Target, the aspartate carbamoyltransferase regulatory chain of Psychromonas ingrahamii: MQKKLQVEAIEHGSVIDHIPVQQGVKIIRFFNLTQTNEKITIGLNLATHTGQKKDLIKVENTFISDKQANQLALFAPHATINQIKDFKVVNKFQVQLPDSFIDVLACPNSNCISHHEPVDTRFYVKKKSTLKLKCHYCEKTFDHLFFSELD

Starting nanobody (VHH), numbered sequentially along the chain: QLQLVESGGGLVQPGGSLRLSCEASGFTVSGYLMGWYRQAPGKQRELVAFILSERIIAYADSVKGRFTISRDNAKNTVYLQMNSLRPEDTAIYYCATDLTPRPGSPEFNLYWGKGTPVTVSS

Co-folded model of the target and the binder:
């Protein structure tokens, strides 16, 4: 069986790899990727050589920094970012859990002012072992599963 | 009341085509993520395609190049055009939407239609 290309190659940009299945749609919805004019290609339920499935996101002409990539940690804790120039990987790094999430999560408390005012949401990582997040505005603490649904 | 009504399923020969429709009521499809899922007997329900905007569309690897998701905002309807159908596409196809309009809902909460069966058999 010939090896099938899972997603079109890109000339310049970023590839977010090793996204757990079903998390790619959440990353597109909640991460700032919806605000770009650049082409976004999304691979869903891609087969891997180990038999496991993954999601994958390609963003053309956009070079995602490590700080931006770390904002994905709730949705894709083991994701890797590949920066591509001239169809070649020129840089590669893995996401790491940041101290806070800024403007990528919405507060689960419907009474929080962050739903009514033009402010960036902010969530602080309270305890890395349990991954509980505290909202900057309403000061309530939420389990990370409120946002990611990763087991 | 919120409702998703799928139609257009049926029996088709391999290589054939079907167009599934999902008419929504109780909300406006343009404001929400809309998707098609399918479930074959004995298998988990899988995402086939989704549309968030005209620029943000995704397909499962197994259907890329054969299926096209689209929407008609004036008719409040989402379509799945299925070409070059194969026996492995046999499943119940469900229209779904994320009805949690508030960003950051802890659950990716999909509301499902009743489904429309598709059988691809010679």
């Amino acid at each position: 069986m010939q090896k099938k290309l899972q997603v079109e190659a890109i000339e310049h940009g970023s590839v977010i790899d090793h996204i757990p299945v079903q998390q790619g749609v959440k990353i597109i919805r909640f991460f700032n990727l919806t605000q770009t004019n650049e082409k976004i290609t999304i691979g869903l339920n891609l087969a891997t050589h180990t038999g496991q499935k993954k999601d994958l996101i390609k963003v053309e002409n956009t070079f995602i920094s490590d700080k931006q990539a770390n904002q994905l940690a709730l949705f894709a804790p083991h994701a890797t970012i590949n920066q591509i120039k001239d169809f070649k990987v020129v840089n590669k790094f893995q996401v790491q859990l940041p101290d806070s999430f800024i403007d990528v999560l919405a507060c689960p408390n419907s009474n929080c002012i962050s739903h009514h005012e033009p402010v960036d949401t902010r969530f602080y990582v309270k305890k890395k072992s349990t991954l509980k997040l505290k909202c900057h505005y309403c000061e309530k603490t939420f389990d990370h599963l409120f946002f990611s649904e990763l087991d | 009341q919120l409702q998703l009504v799928e139609s257009g399923g049926g029996l088709v020969q391999p290589g054939g085509s079907l167009r599934l429709s999902c008419e929504a009521s109780g909300f406006t499809v343009s404001g929400y993520l809309m998707g098609w899922y399918r479930q074959a007997p004995g298998k988990q329900r899988e995402l086939v395609a989704f549309i968030l905007s005209e620029r943000i569309i995704a397909y499962a690897d197994s259907v890329k190049g054969r299926f096209t998701i689209s929407r008609d905002n004036a008719k409040n309807t989402v379509y799945l055009q299925m070409n070059s159908l194969r026996p492995e596409d046999t499943a119940i196809y469900y229209c779904a939407t994320d009805l949690t309009p508030r960003p950051g809902s802890p659950e990716f909460n999909l509301y499902w239609g009743k489904g429309t069966p598709v059988t691809v058999s010679s």

Binding was never measured; all structures and outcomes below are computational predictions.

## Mutant 1: Y59L

The CDR2 mutation Y59L was predicted to weaken binding, and the starting design remained the parent sequence. Binder Tyr59 had only grazed target Ile42 and Leu44, yet with leucine there the nanobody could not be placed reliably. Such slight contacts did not explain the loss, although the aromatic ring may have supported the nanobody's own structure.

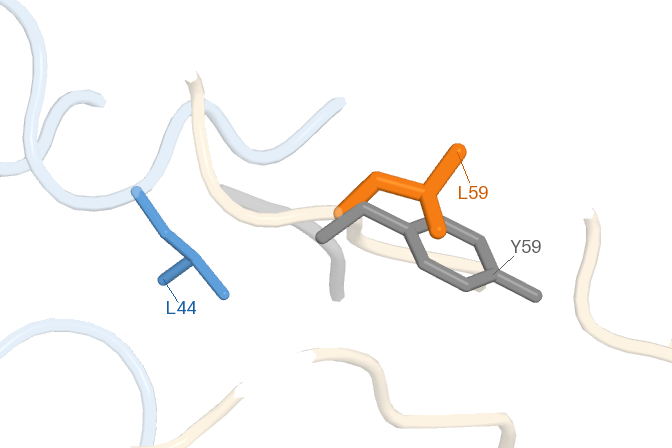
Y59L beside target Leu44, with the old side chain in gray, the new one in orange and the target in blue. In every panel, a dashed line is a polar contact in that particular model; some don't hold up in repeat predictions, and the text doesn't count them.

## Mutant 2: I56W+S105L

With I56W+S105L, in CDR2 and CDR3 respectively, the modelled interface deteriorated, and neither mutation was kept. Binder Ile56 had rested against target Thr34, while binder Ser105 had no consistent partner. The mutant adopted no dependable binding mode. Either larger side chain might have been hard to accommodate, but their effects could not be separated.

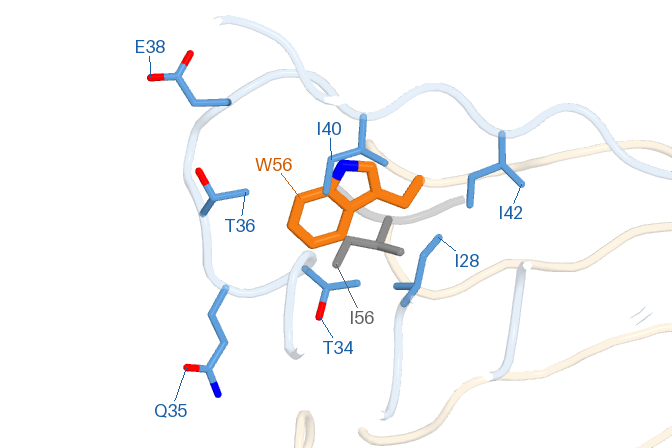
I56W with target Ile28, Thr34, Ile40, Ile42 and neighbouring residues.

## Mutant 3: I56N+P106W

The I56N+P106W mutant was predicted to bind worse and was discarded. It put a polar amide where binder Ile56 had met target Thr34, and a bulky indole where CDR3 Pro106 had brushed target Phe147. The resulting complex was too uncertain to show which change was responsible.

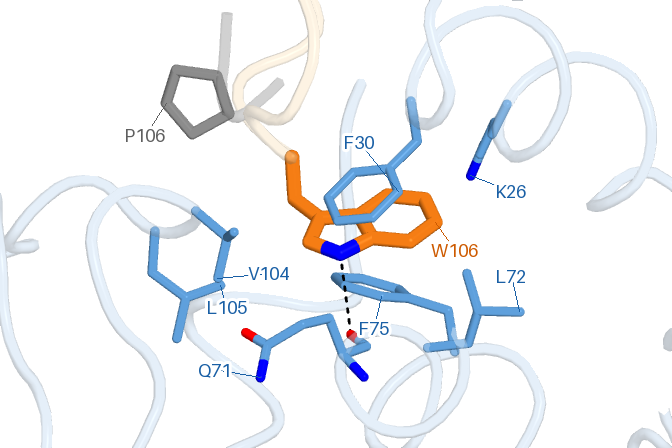
P106W with target Phe30, Phe75, Val104 and Leu105, the old binder superimposed on the new pose.

## Mutant 4: P106L+E107D

The CDR3 pair P106L+E107D was predicted to strengthen binding, and this mutant became the parent sequence. Whereas proline had only skimmed target Phe147, Leu106 lay against target Phe75 and Val104 and formed a main-chain hydrogen bond with the latter. Leucine offers both greater hydrophobic reach and the backbone NH that proline lacks.

Binder Glu107 had sat near the like-charged target Glu149; the shorter Asp107 instead lightly touched target Ala106, possibly easing repulsion. Elsewhere, binder Ile56, Ala60 and Arg102 gained contacts with target Ile40, Asn45 and Arg29, respectively. This comparison could not divide the credit between the two mutations.

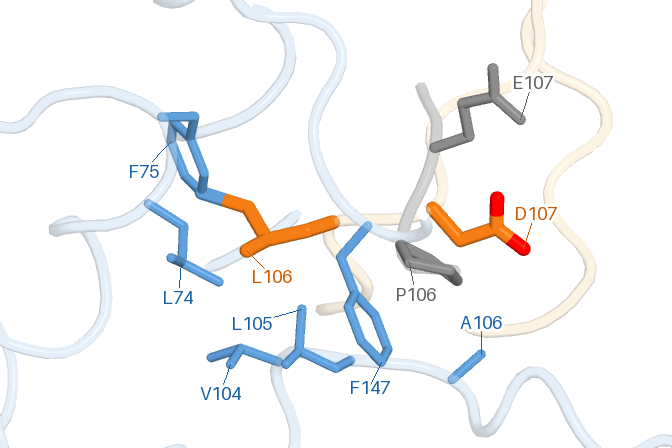
P106L+E107D with target Phe75, Val104, Ala106 and Phe147, the old binder superimposed on the new pose.

## Mutant 5: A58Y+G104L

A58Y+G104L was predicted to be very harmful and was not carried forward. CDR2 Ala58 had fitted against target Ile42 and Leu44, and CDR3 Gly104 had shared a backbone hydrogen bond with target Arg29. No reliable complex emerged once both were enlarged. Crowding at position 58 and loss of glycine's flexibility were both plausible causes.

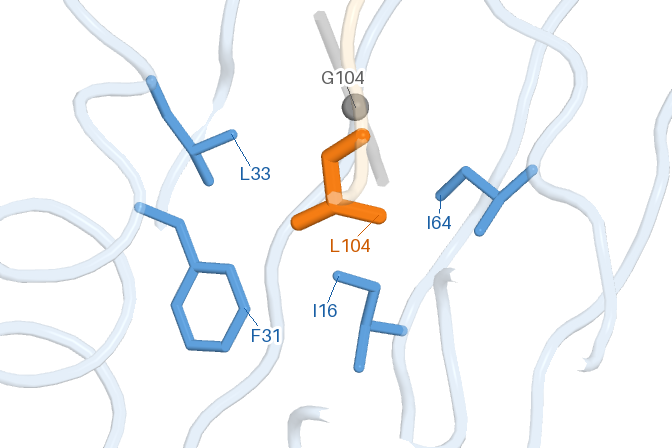
G104L with target Ile16, Phe31, Leu33 and Ile64, the old binder superimposed on the new pose.

## Mutant 6: T100D

After T100D in CDR3, the modelled interface deteriorated sharply, so threonine was retained. Binder Thr100 had leaned on target Arg29. Although aspartate might have been expected to pair with that arginine, the mutant had no well-defined placement. Binder Asp98 already formed a salt bridge with it, and a second carboxylate nearby may have been costly to bury.

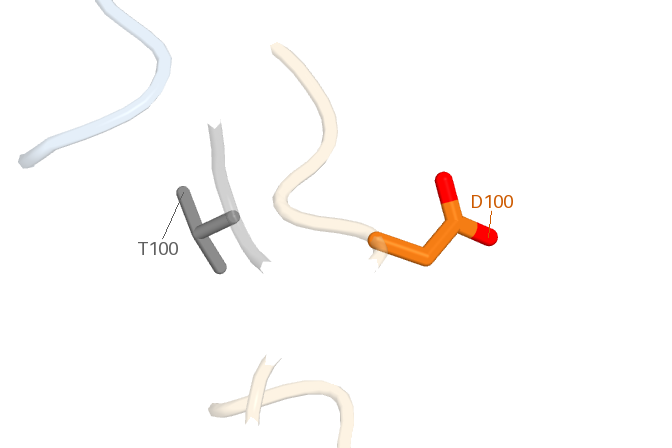
T100D, the old binder superimposed on the new pose, with no target residue close enough to draw.

## Mutant 7: T100S

T100S was predicted to be harmless but of no clear benefit, and the parent sequence stayed unchanged. Ser100 hydrogen-bonded to target Arg29 through its backbone, replacing threonine's packing. The nanobody shifted, gaining polar contacts with target Asp151, Asn45 and Thr34 while losing its earlier contacts with target Asn45 and Ile40. These exchanges apparently balanced, suggesting that a small, uncharged residue suited position 100.

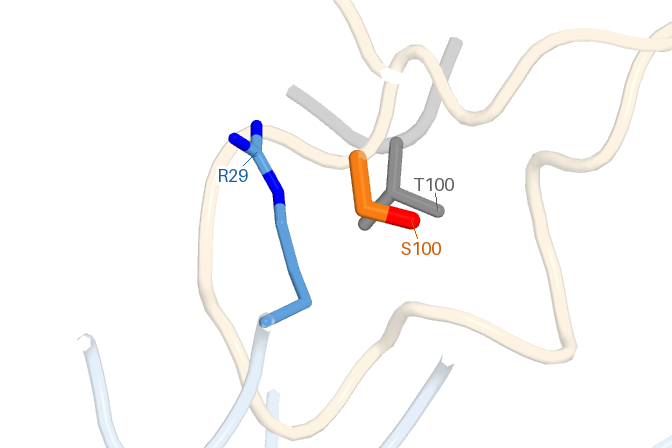
T100S beside target Arg29.

## Mutant 8: A58W

The single CDR2 mutation A58W was predicted to weaken binding greatly and was rejected. Alanine's methyl group had sat against target Ile42 and Leu44; with tryptophan, no trustworthy arrangement was found. Together with the mutant containing A58Y, this suggested that the surfaces approached too closely here to admit an aromatic ring.

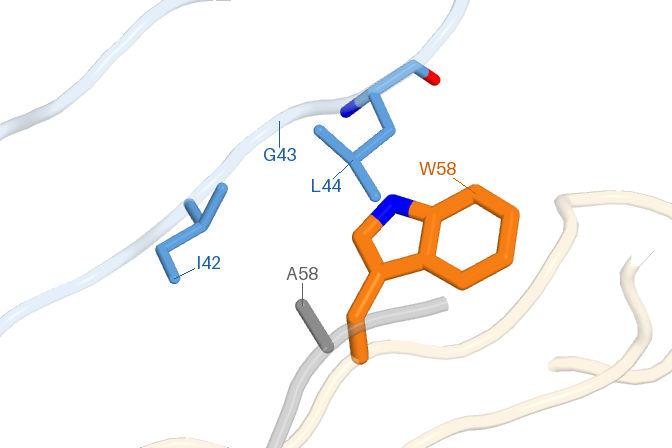
A58W with target Ile42, Gly43 and Leu44.

## Mutant 9: F50V+S105V

The F50V+S105V mutant was predicted to bind far worse and was dropped. CDR2 Phe50 had spanned target Val25, Ile42 and Leu44, whereas CDR3 Ser105 had only brushed target residues 104 to 106. The mutant's position on the target was uncertain. Valine was probably too short to cover the hydrophobic patch as phenylalanine had, although harm from S105V could not be excluded.

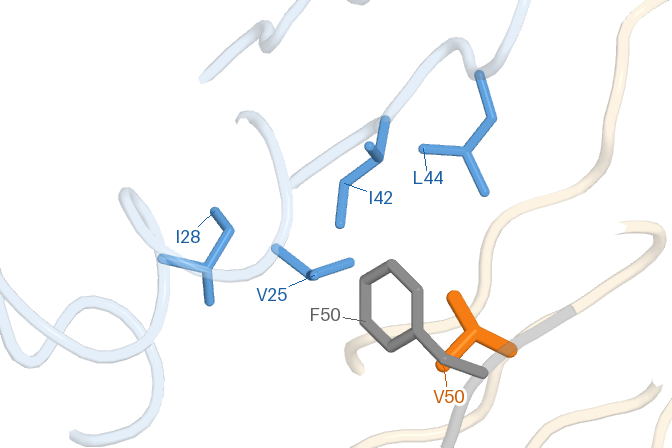
F50V with target Val25, Ile28, Ile42 and Leu44.

## Mutant 10: R102K

R102K in CDR3 was predicted to be helpful and entered the parent sequence. Lysine preserved the salt bridge with target Asp103 but gave up arginine's hydrogen bonds with target Arg29 and Ser114. The backbones of binder Ser105 and Asp107 now engaged target Arg29 in place of binder Gly104, and binder Leu106 reached target Phe101. Binder Leu47 and Ala60 lost their contacts with target Asn45. The slimmer cation may have let the loop settle more favorably while keeping the charge pair.

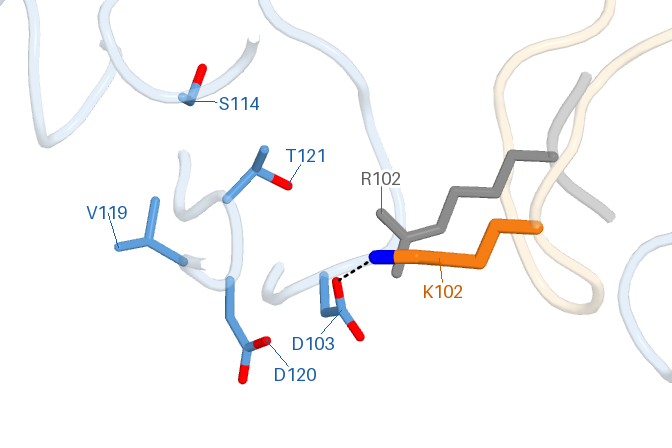
R102K with target Asp103, Ser114, Val119, Asp120 and Thr121.

## Mutant 11: P101Q

With P101Q in CDR3, the modelled interface improved slightly, and the mutation was carried forward. Neither proline nor glutamine touched the target consistently, and binder Ser105 lost its backbone hydrogen bond to target Arg29. The contacts therefore did not explain this small gain.

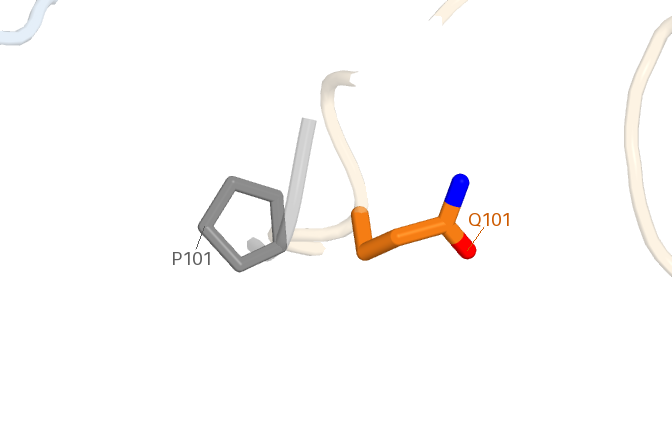
P101Q, with no target residue near enough to be shown.

## Mutant 12: L106P

Restoring the original CDR3 proline through L106P was predicted to weaken binding, so leucine stayed. Leu106 had nestled among target Phe30, Leu74, Phe75, Phe101, Val104 and Leu105, with a main-chain hydrogen bond to Val104. Proline instead met target Ser110 and His115. The nanobody shifted, separating binder Phe50 from target Ile28 and Ile42. This reversion isolated a contribution from Leu106, probably reflecting both hydrophobic burial and backbone pairing.

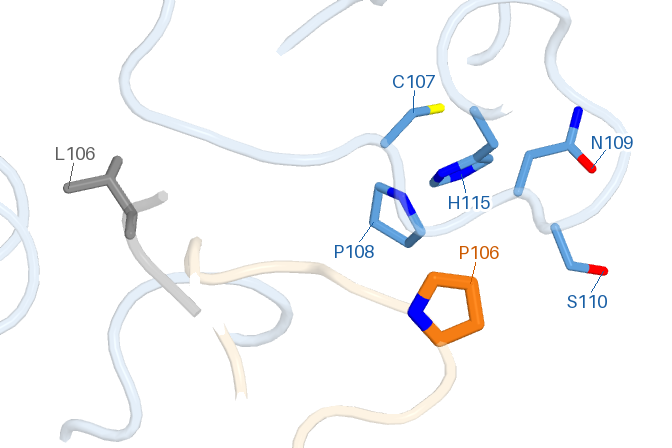
L106P with target Cys107 to Ser110 and His115, the old binder superimposed on the new pose.

## Mutant 13: R55Y

The CDR2 mutation R55Y was predicted to be strongly harmful and was not adopted. Arg55 had hydrogen-bonded to the backbone of target Glu38, whereas tyrosine found no lasting partner. CDR3 gained contacts with target Phe30, Asn32 and Val104, but binder Thr100 and Asp107 lost theirs with target Arg29, as did binder Phe50 with target Ile28. Arginine's long, flexible hydrogen-bond donor may have secured this edge of the interface in a way a rigid ring could not.

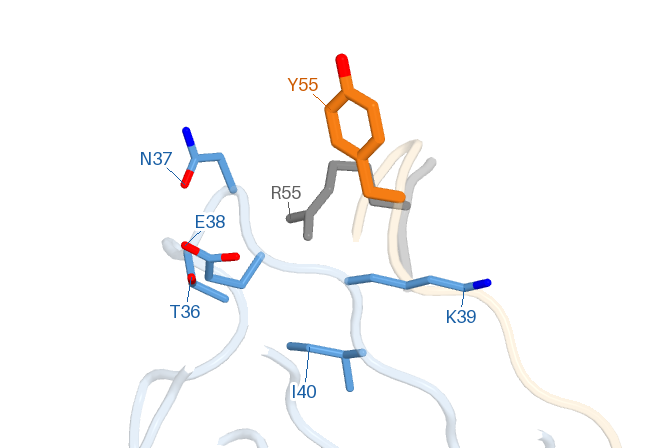
R55Y with target Thr36 to Ile40, including Glu38.

## Mutant 14: T100S+S105F

Combining T100S+S105F in CDR3 gave a mutant predicted to bind worse, and the parent sequence was retained. Ser100 again traded packing on target Arg29 for a backbone hydrogen bond. Phe105 lay against target Ala106 and Thr121, where serine had made only glancing contacts with target Arg29, Phe30 and Val104. Despite gains elsewhere, binder Leu106 lost its contact with target Phe30 and its hydrogen bond to target Val104. Because T100S alone had been neutral in an earlier background, S105F was the likelier cause, perhaps by displacing its neighbour.

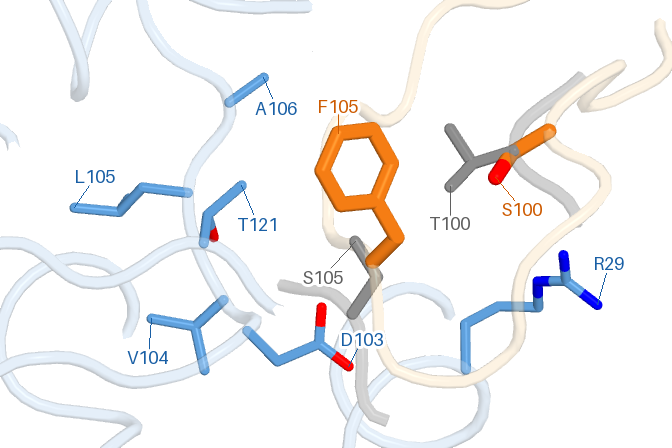
T100S+S105F with target Arg29, Asp103 to Ala106, and Thr121.

## Final design and target preferences

The best design carried P101Q+R102K+P106L+E107D and was predicted to bind far better than the starting nanobody, although confidence in its modelled interface was moderate.

Final sequence: QLQLVESGGGLVQPGGSLRLSCEASGFTVSGYLMGWYRQAPGKQRELVAFILSERIIAYADSVKGRFTISRDNAKNTVYLQMNSLRPEDTAIYYCATDLTQKPGSLDFNLYWGKGTPVTVSS

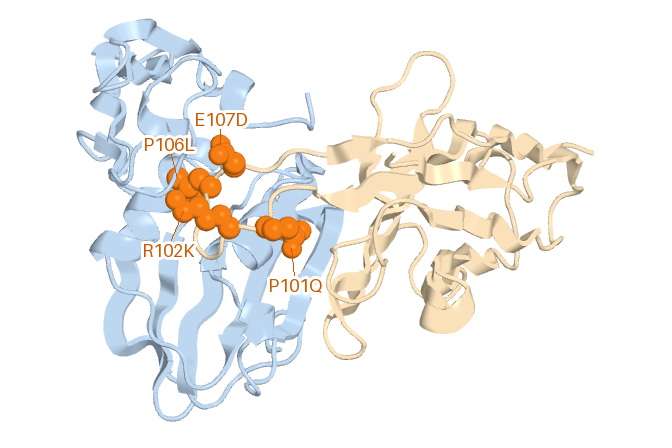
The final complex, with the target in pale blue, the binder in pale orange and side chains that differ from the start as orange spheres.

The predictions favored a binder that covered two hydrophobic regions. Target Val25, Ile28, Ile42 and Leu44 were met by aromatic Phe50, aliphatic Leu47 and small Ala58. The cluster around target Phe75, Phe101 and Val104 favored leucine at binder position 106, with its backbone free to hydrogen-bond. Polar contacts completed the site: target Arg29 paired with acidic Asp98 and touched small, neutral Thr100; target Asp103 paired with Lys102, which was preferred over arginine; and the backbone of target Glu38 accepted a hydrogen bond from Arg55.

The predictions disfavored aromatic bulk at binder position 58, aspartate at 100, proline at 106, tyrosine at 55 and leucine at 59. Shrinking Phe50, replacing Ile56 or Gly104, and putting hydrophobic residues at 105 also appeared unfavorable, although these binder changes were tested only in double mutants.